The binder, a nanobody, covers a patch of the Mobiluncus tail terminator made up of a helix, the long loop that follows it and a nearby strand. The structures and binding changes described here are predictions from a computational model, not experimental observations.

Target sequence, possibly a single domain of the protein: MGVFPDVVQMMVERISQLPDEPLVVKALPVDWREQLPVVHVTPGGGTQGFLERVTRINVDVYAAYPPAEGSESAEVLAERIHEFLVPGVGFSSCFETMEGFADEVECDPIPTTIPYQIDDVALVSATYHVTTRQQ

Starting nanobody sequence: EVQLAESGGGLVEPGGSLRLSCAASGRTDSILTMGWGRQAPGKQRELVATISGDGNTLYVDSVKGRFTISRDNAKNTVYLQMNSLKPEDTAVYYCNAFTYLNPYTFRRSWGQGTQVTVSS

Predicted structure:
Amino acid sequence: MGVFPDVVQMMVERISQLPDEPLVVKALPVDWREQLPVVHVTPGGGTQGFLERVTRINVDVYAAYPPAEGSESAEVLAERIHEFLVPGVGFSSCFETMEGFADEVECDPIPTTIPYQIDDVALVSATYHVTTRQQ
Amino acid sequence: EVQLAESGGGLVEPGGSLRLSCAASGRTDSILTMGWGRQAPGKQRELVATISGDGNTLYVDSVKGRFTISRDNAKNTVYLQMNSLKPEDTAVYYCNAFTYLNPYTFRRSWGQGTQVTVSS
Repeated sequence: MGVFPDVVQMMVERISQLPDEPLVVKALPVDWREQLPVVHVTPGGGTQGFLERVTRINVDVYAAYPPAEGSESAEVLAERIHEFLVPGVGFSSCFETMEGFADEVECDPIPTTIPYQIDDVALVSATYHVTTRQQ
Repeated sequence: EVQLAESGGGLVEPGGSLRLSCAASGRTDSILTMGWGRQAPGKQRELVATISGDGNTLYVDSVKGRFTISRDNAKNTVYLQMNSLKPEDTAVYYCNAFTYLNPYTFRRSWGQGTQVTVSS
């Protein structure tokens, strides 16, 4: 009998495949503001069907505001993550990591700038719905 | 920090073979997986093959049965044996290492790349 994979770990591995070498965290370190950009990956619950589990994964992108010269904004990075995880028509969103295989990824809500009370930091948040089976 | 040094790229005819090597140095005890990605002109980089410290492997479908990733446990070196090469395998091949900084913080590092060209 298989187990459902650790979807947070799957998403950490997947997002880390971006060529920008982003810092990807399950918990914000105390010095996170000095390590921008930071991609924070957290679980948001889910649903269990007959054969499948749909896990909600929050992806919060923190970046300097305004962006440093030659750096991309939180909005641009969040959109690149989105395109990577949920490619357009004609492409599958399934993927595999050492932790496990995802049958499908959907995004709702889409990357959205969150008003943030800390000067000089922008936050863009999205939620990804990741479909897995026991494996 | 982990440093990655690739070698073994080149020009080969369709149906030919190449073997890529990548040596890791520095903080090699933090490496969870090593592997290879590739980037063809005008395309996004894709992972090709990955190997864990335990020897578990993962391949993208387009190379299964043709490419084999392996690891020398003593040398922190991974190899990619590429057989039955096709023109569509033409790309810059990048070694990578997926590392942890602590149990909650992760980064993937990439090498500088080695060109593989498959043409007549």

Residues are numbered sequentially along each chain, without an antibody numbering scheme. At the outset, CDR3 lies across the target's helix (V12 to Q17) and loop (through A27), CDR2 meets target E96 to M98, and framework residues rest against target Q17, P19 and E21. Each round mutates the nanobody's parent sequence, meaning the best design up to that point.

In round 1, the L58R variant is predicted to bind far worse than the parent sequence. L58, in CDR2, rests against target E96, T97 and M98, whereas with arginine the model finds no reliable binding arrangement. Although E96 might seem a partner for a positive charge, this site probably suits a compact nonpolar side chain better.

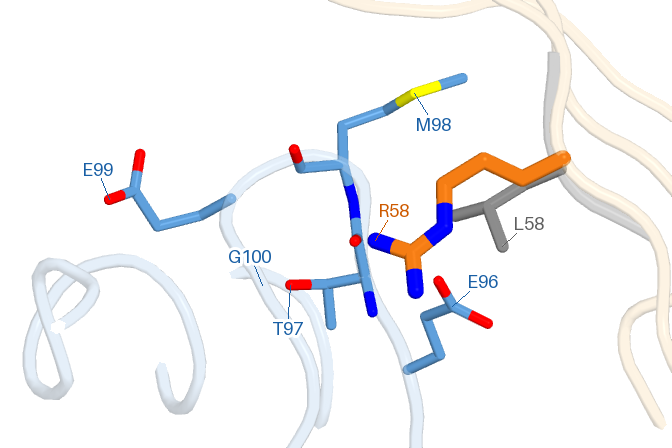
L58R overlaid on the parent pose near target E96, T97 and M98, with the old side chain gray, the new one orange and target residues blue. Here and below, any dashes link polar atoms that lie close in one sampled model; only those that persist from model to model count as bonds in the text.

Following R107G in round 2, the modelled complex is much less stable. R107, in CDR3, only grazes target E21, P22 and L23, yet the glycine variant cannot be placed with confidence. Such light contacts do not explain the loss, though glycine may leave CDR3 too flexible.

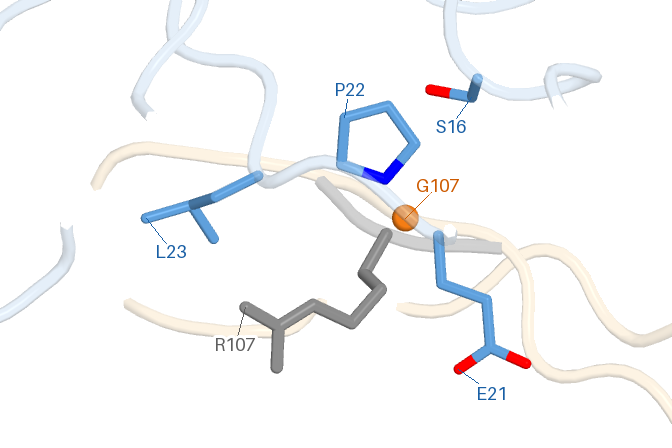
R107G overlaid on the parent pose near target E21, P22 and L23.

Round 3 introduces F106Y, which sharply weakens predicted affinity. F106, in CDR3, lies against target V12 and K26 and forms a main-chain hydrogen bond with V24. Tyrosine keeps all of this and adds a hydrogen bond to K26, so the contacts alone do not account for the result. The cost of partly burying a hydroxyl may outweigh the new bond.

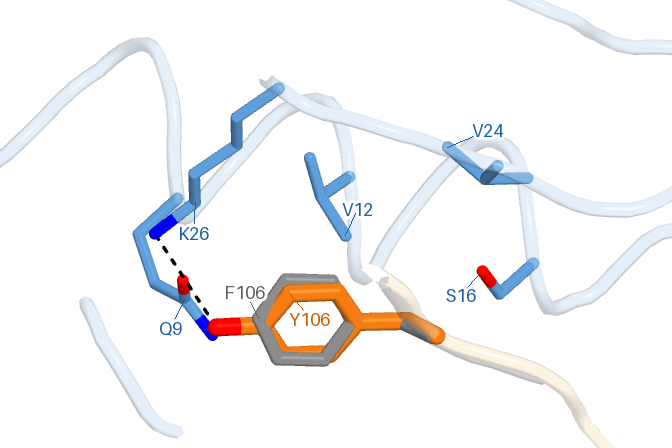
F106Y beside target V12, V24 and K26.

Compared with the parent sequence, the Y104F/R107I variant of round 4 is expected to bind far more weakly. Y104, in CDR3, pairs its backbone with that of target K26 and leans on K26 and A27, while R107 skims the target loop. The pair of mutations removes a hydroxyl and a charge and leaves no dependable pose. Their separate effects cannot be told apart.

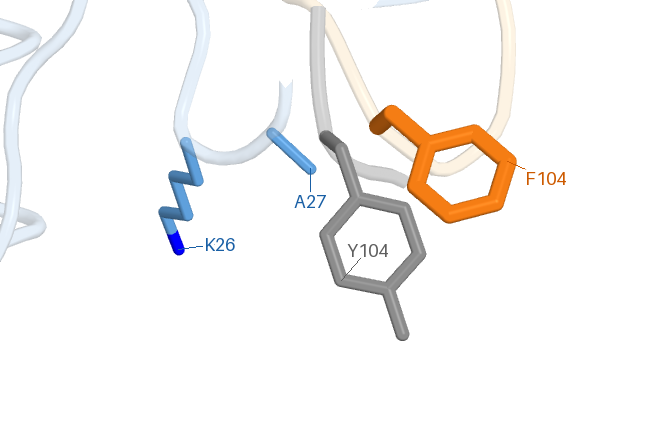
Y104F overlaid on the parent pose near target K26 and A27.

With L101H in round 5, the computed stability of the complex falls steeply. L101, in CDR3, brushes target L23, but histidine makes no lasting contact, and nanobody R108 loses its packing against target Q17. That remote change suggests the leucine helps to shape CDR3.

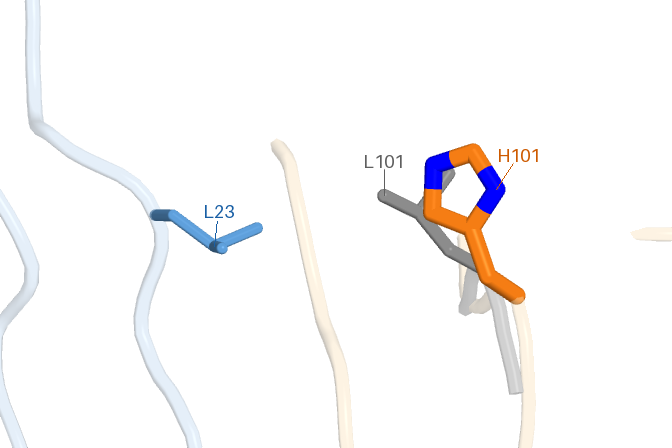
L101H near target L23.

Round 6 tests T33F/Y104N, which improves predicted affinity. In CDR1, T33 hardly reaches target M98, whereas the larger phenylalanine settles against both M98 and E13, although nanobody S52 loses contact with M98. N104 retains the backbone bond to target K26 and the contacts with K26 and A27, so these do not require a ring. The added packing by F33 is a plausible source of the gain, but neither mutation is tested alone. Both enter the parent sequence.

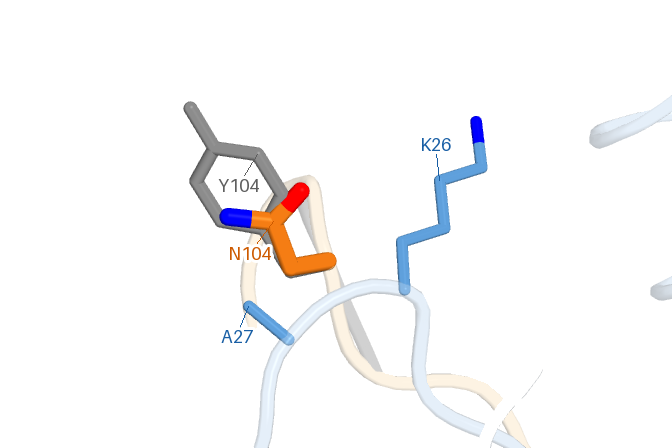
Y104N beside target K26 and A27.

Against this new parent, the F98L/R107F variant of round 7 binds far worse in the model. F98, in CDR3, covers V12, E13 and S16 on the target helix, and R107 remains at the fringe of the interface. The variant has no well-defined pose. Leucine may cover the helix less fully than a ring does, but the loss of R107 could equally be responsible.

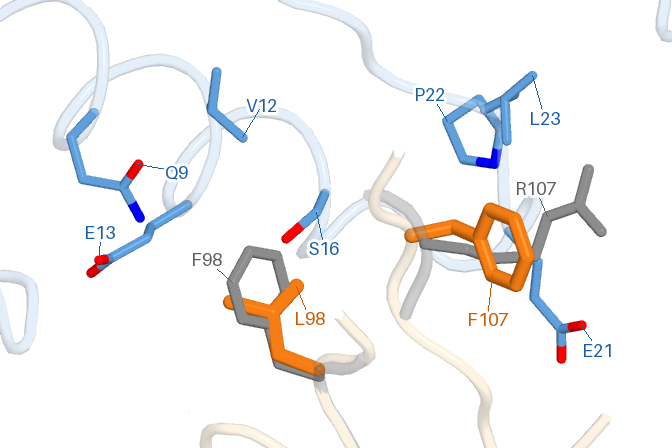
F98L/R107F overlaid on the parent pose near target V12, E13, S16 and E21 to L23.

After T105I/R107V in round 8, the complex is predicted to be much less stable. T105, in CDR3, sits against target L23 and V25, nonpolar neighbors that might be expected to welcome isoleucine. The model nonetheless fails to settle on a binding mode. Because R107 is also replaced, the result says little about isoleucine itself.

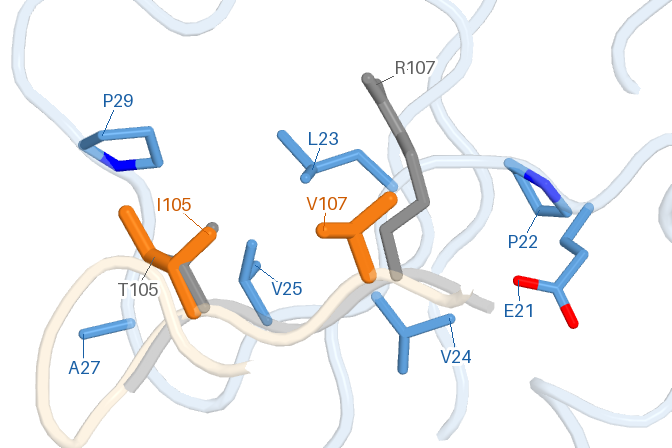
T105I/R107V along the target loop from E21 to V25.

In round 9, F106H greatly reduces computed affinity. The parent's contacts with target V12, V24 and K26 give way to an uncertain pose. Histidine and tyrosine both bring polar atoms into the place of the phenyl ring, and their shared outcome suggests that this site prefers a wholly nonpolar side chain.

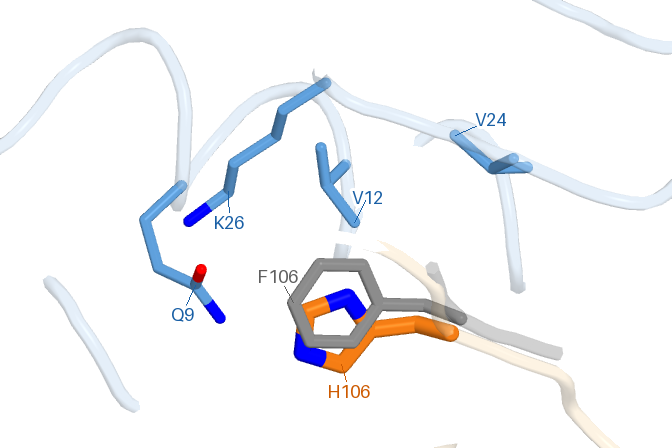
F106H near target V12, V24 and K26.

Next to the parent sequence, the P103Q/R108Y variant of round 10 is predicted to bind worse. Both positions are in CDR3, and residue 103 only grazes target K26 before and after. R108 hydrogen-bonds to the backbone of target E13 and S16 and to the S16 side chain, whereas tyrosine merely rests on S16 and Q17. Nanobody R45, F98 and W110 also lose contact with target P19, S16 and Q17, respectively. The missing hydrogen bonds are a likely cause, though removing the proline may contribute.

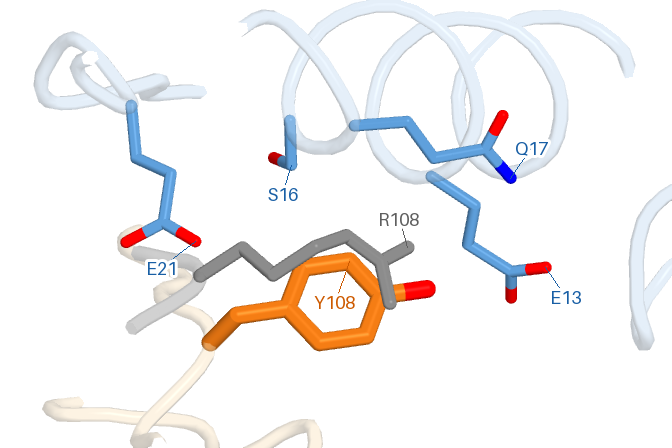
R108Y beside target E13, S16 and Q17.

Following T99L in round 11, the modelled complex is more stable. Neither residue at this CDR3 position contacts the target consistently. Elsewhere, R107 gains a hydrogen bond to the backbone of target E21 and packs against L23, while nanobody W110 loses contact with target P19. Leucine may therefore act indirectly, by adjusting how CDR3 sits. T99L is carried forward.

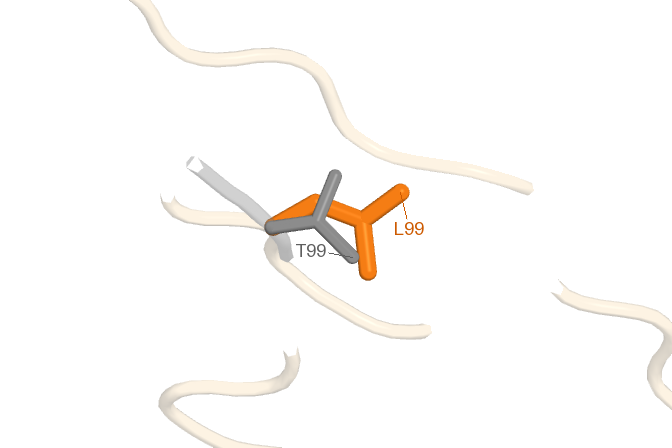
T99L, with no target residue near enough to be drawn.

Round 12 brings S109Y, which lowers predicted affinity. Serine and tyrosine alike make only glancing contact with target E21. W110 regains target P19, but F98 loses target V12, hinting that the extra bulk shifts CDR3 on the helix.

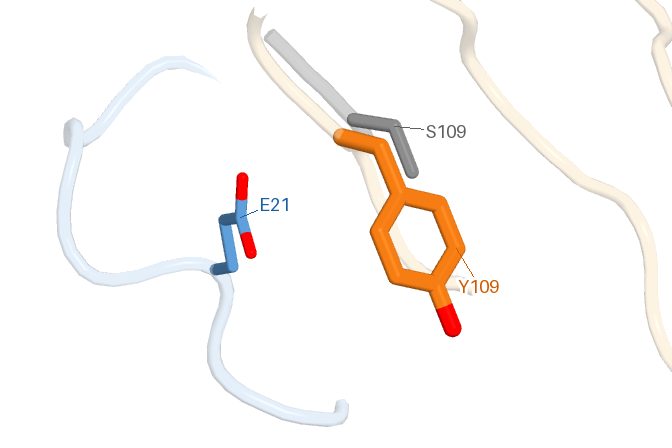
S109Y near target E21.

Relative to the parent sequence, the R108I variant of round 13 is computed to bind far worse. Isoleucine touches target S16 and E21 but gives up the contact with Q17 and cannot supply arginine's hydrogen bonds to E13 and S16. Again W110 picks up target P19 while F98 loses V12. Nonpolar contact appears to be a poor substitute for those bonds.

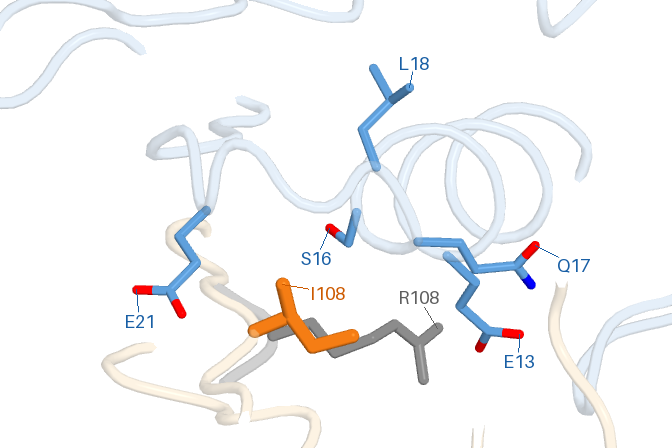
R108I near target E13, S16, Q17 and E21.

With R108L in round 14, the predicted complex is much less stable. Leucine preserves the packing against target S16 and Q17 but makes none of the hydrogen bonds. This is the clearest indication that arginine's polar tip matters here, since every replacement tried at this position loses those bonds.

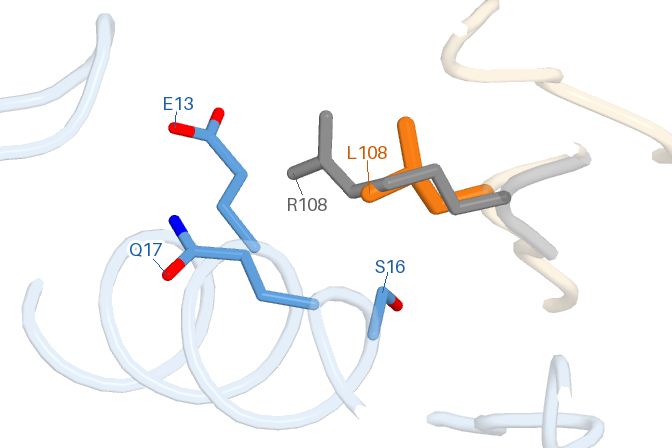
R108L beside target E13, S16 and Q17.

In round 15, Y100Q raises predicted affinity. Neither tyrosine nor glutamine at this CDR3 position has a persistent target contact, so the interface offers no direct explanation, though an effect on loop conformation is possible. Y100Q joins the parent sequence.

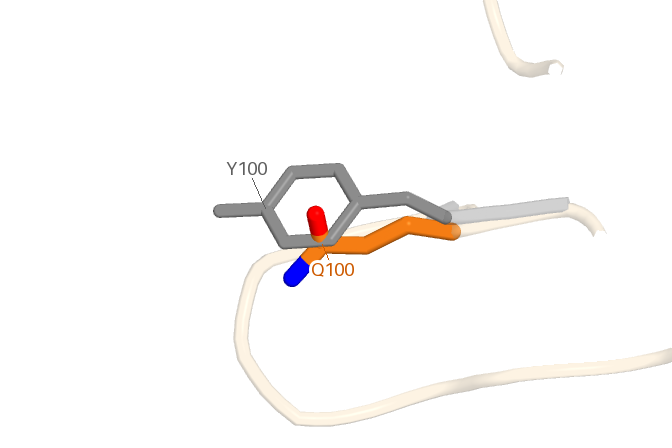
Y100Q, with no target residue near enough to be drawn.

The best design overall carries T33F/T99L/Y100Q/Y104N. It is predicted to bind far better than the starting nanobody, and its interface is modelled with confidence. In this complex, framework Q44 also hydrogen-bonds to the backbone of target E83 and lies against F84, and W110 hydrogen-bonds to the backbone of target L18.

Final nanobody sequence: EVQLAESGGGLVEPGGSLRLSCAASGRTDSILFMGWGRQAPGKQRELVATISGDGNTLYVDSVKGRFTISRDNAKNTVYLQMNSLKPEDTAVYYCNAFLQLNPNTFRRSWGQGTQVTVSS

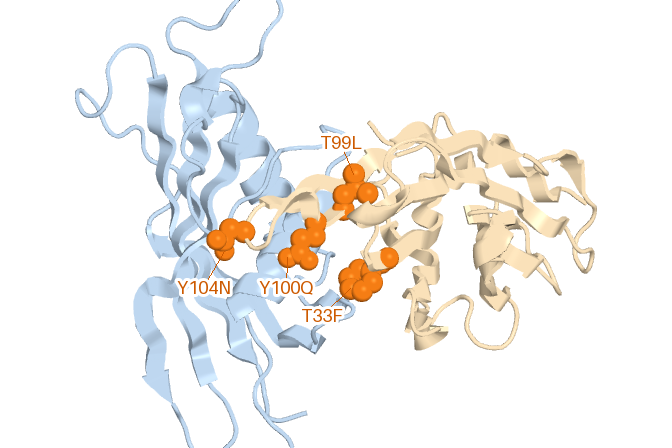
The whole final complex, with the target pale blue, the nanobody pale orange and side chains that differ from the start shown as orange spheres.

For this target, the predictions favor nonpolar cover for the helix and strand, combined with hydrogen bonds to exposed backbone. On the nanobody, that means phenylalanine at 106 against target V12 and K26, leucine at 58 against E96 to M98, and arginine at 108 bonding to E13 and S16. Arginine is also preferred at 107, beside target E21 and L23. F33 and F98 supply aromatic contact with the helix, though neither is tested in isolation. Positions 104 and 106 pair with the target loop through their backbones, and asparagine suffices at 104. Around these contacts, the model prefers leucine at 99 and 101, glutamine at 100 and a small residue at 109. It disfavors polar rings at 106, arginine at 58, bulk at 109 and every tested replacement of R107 or R108.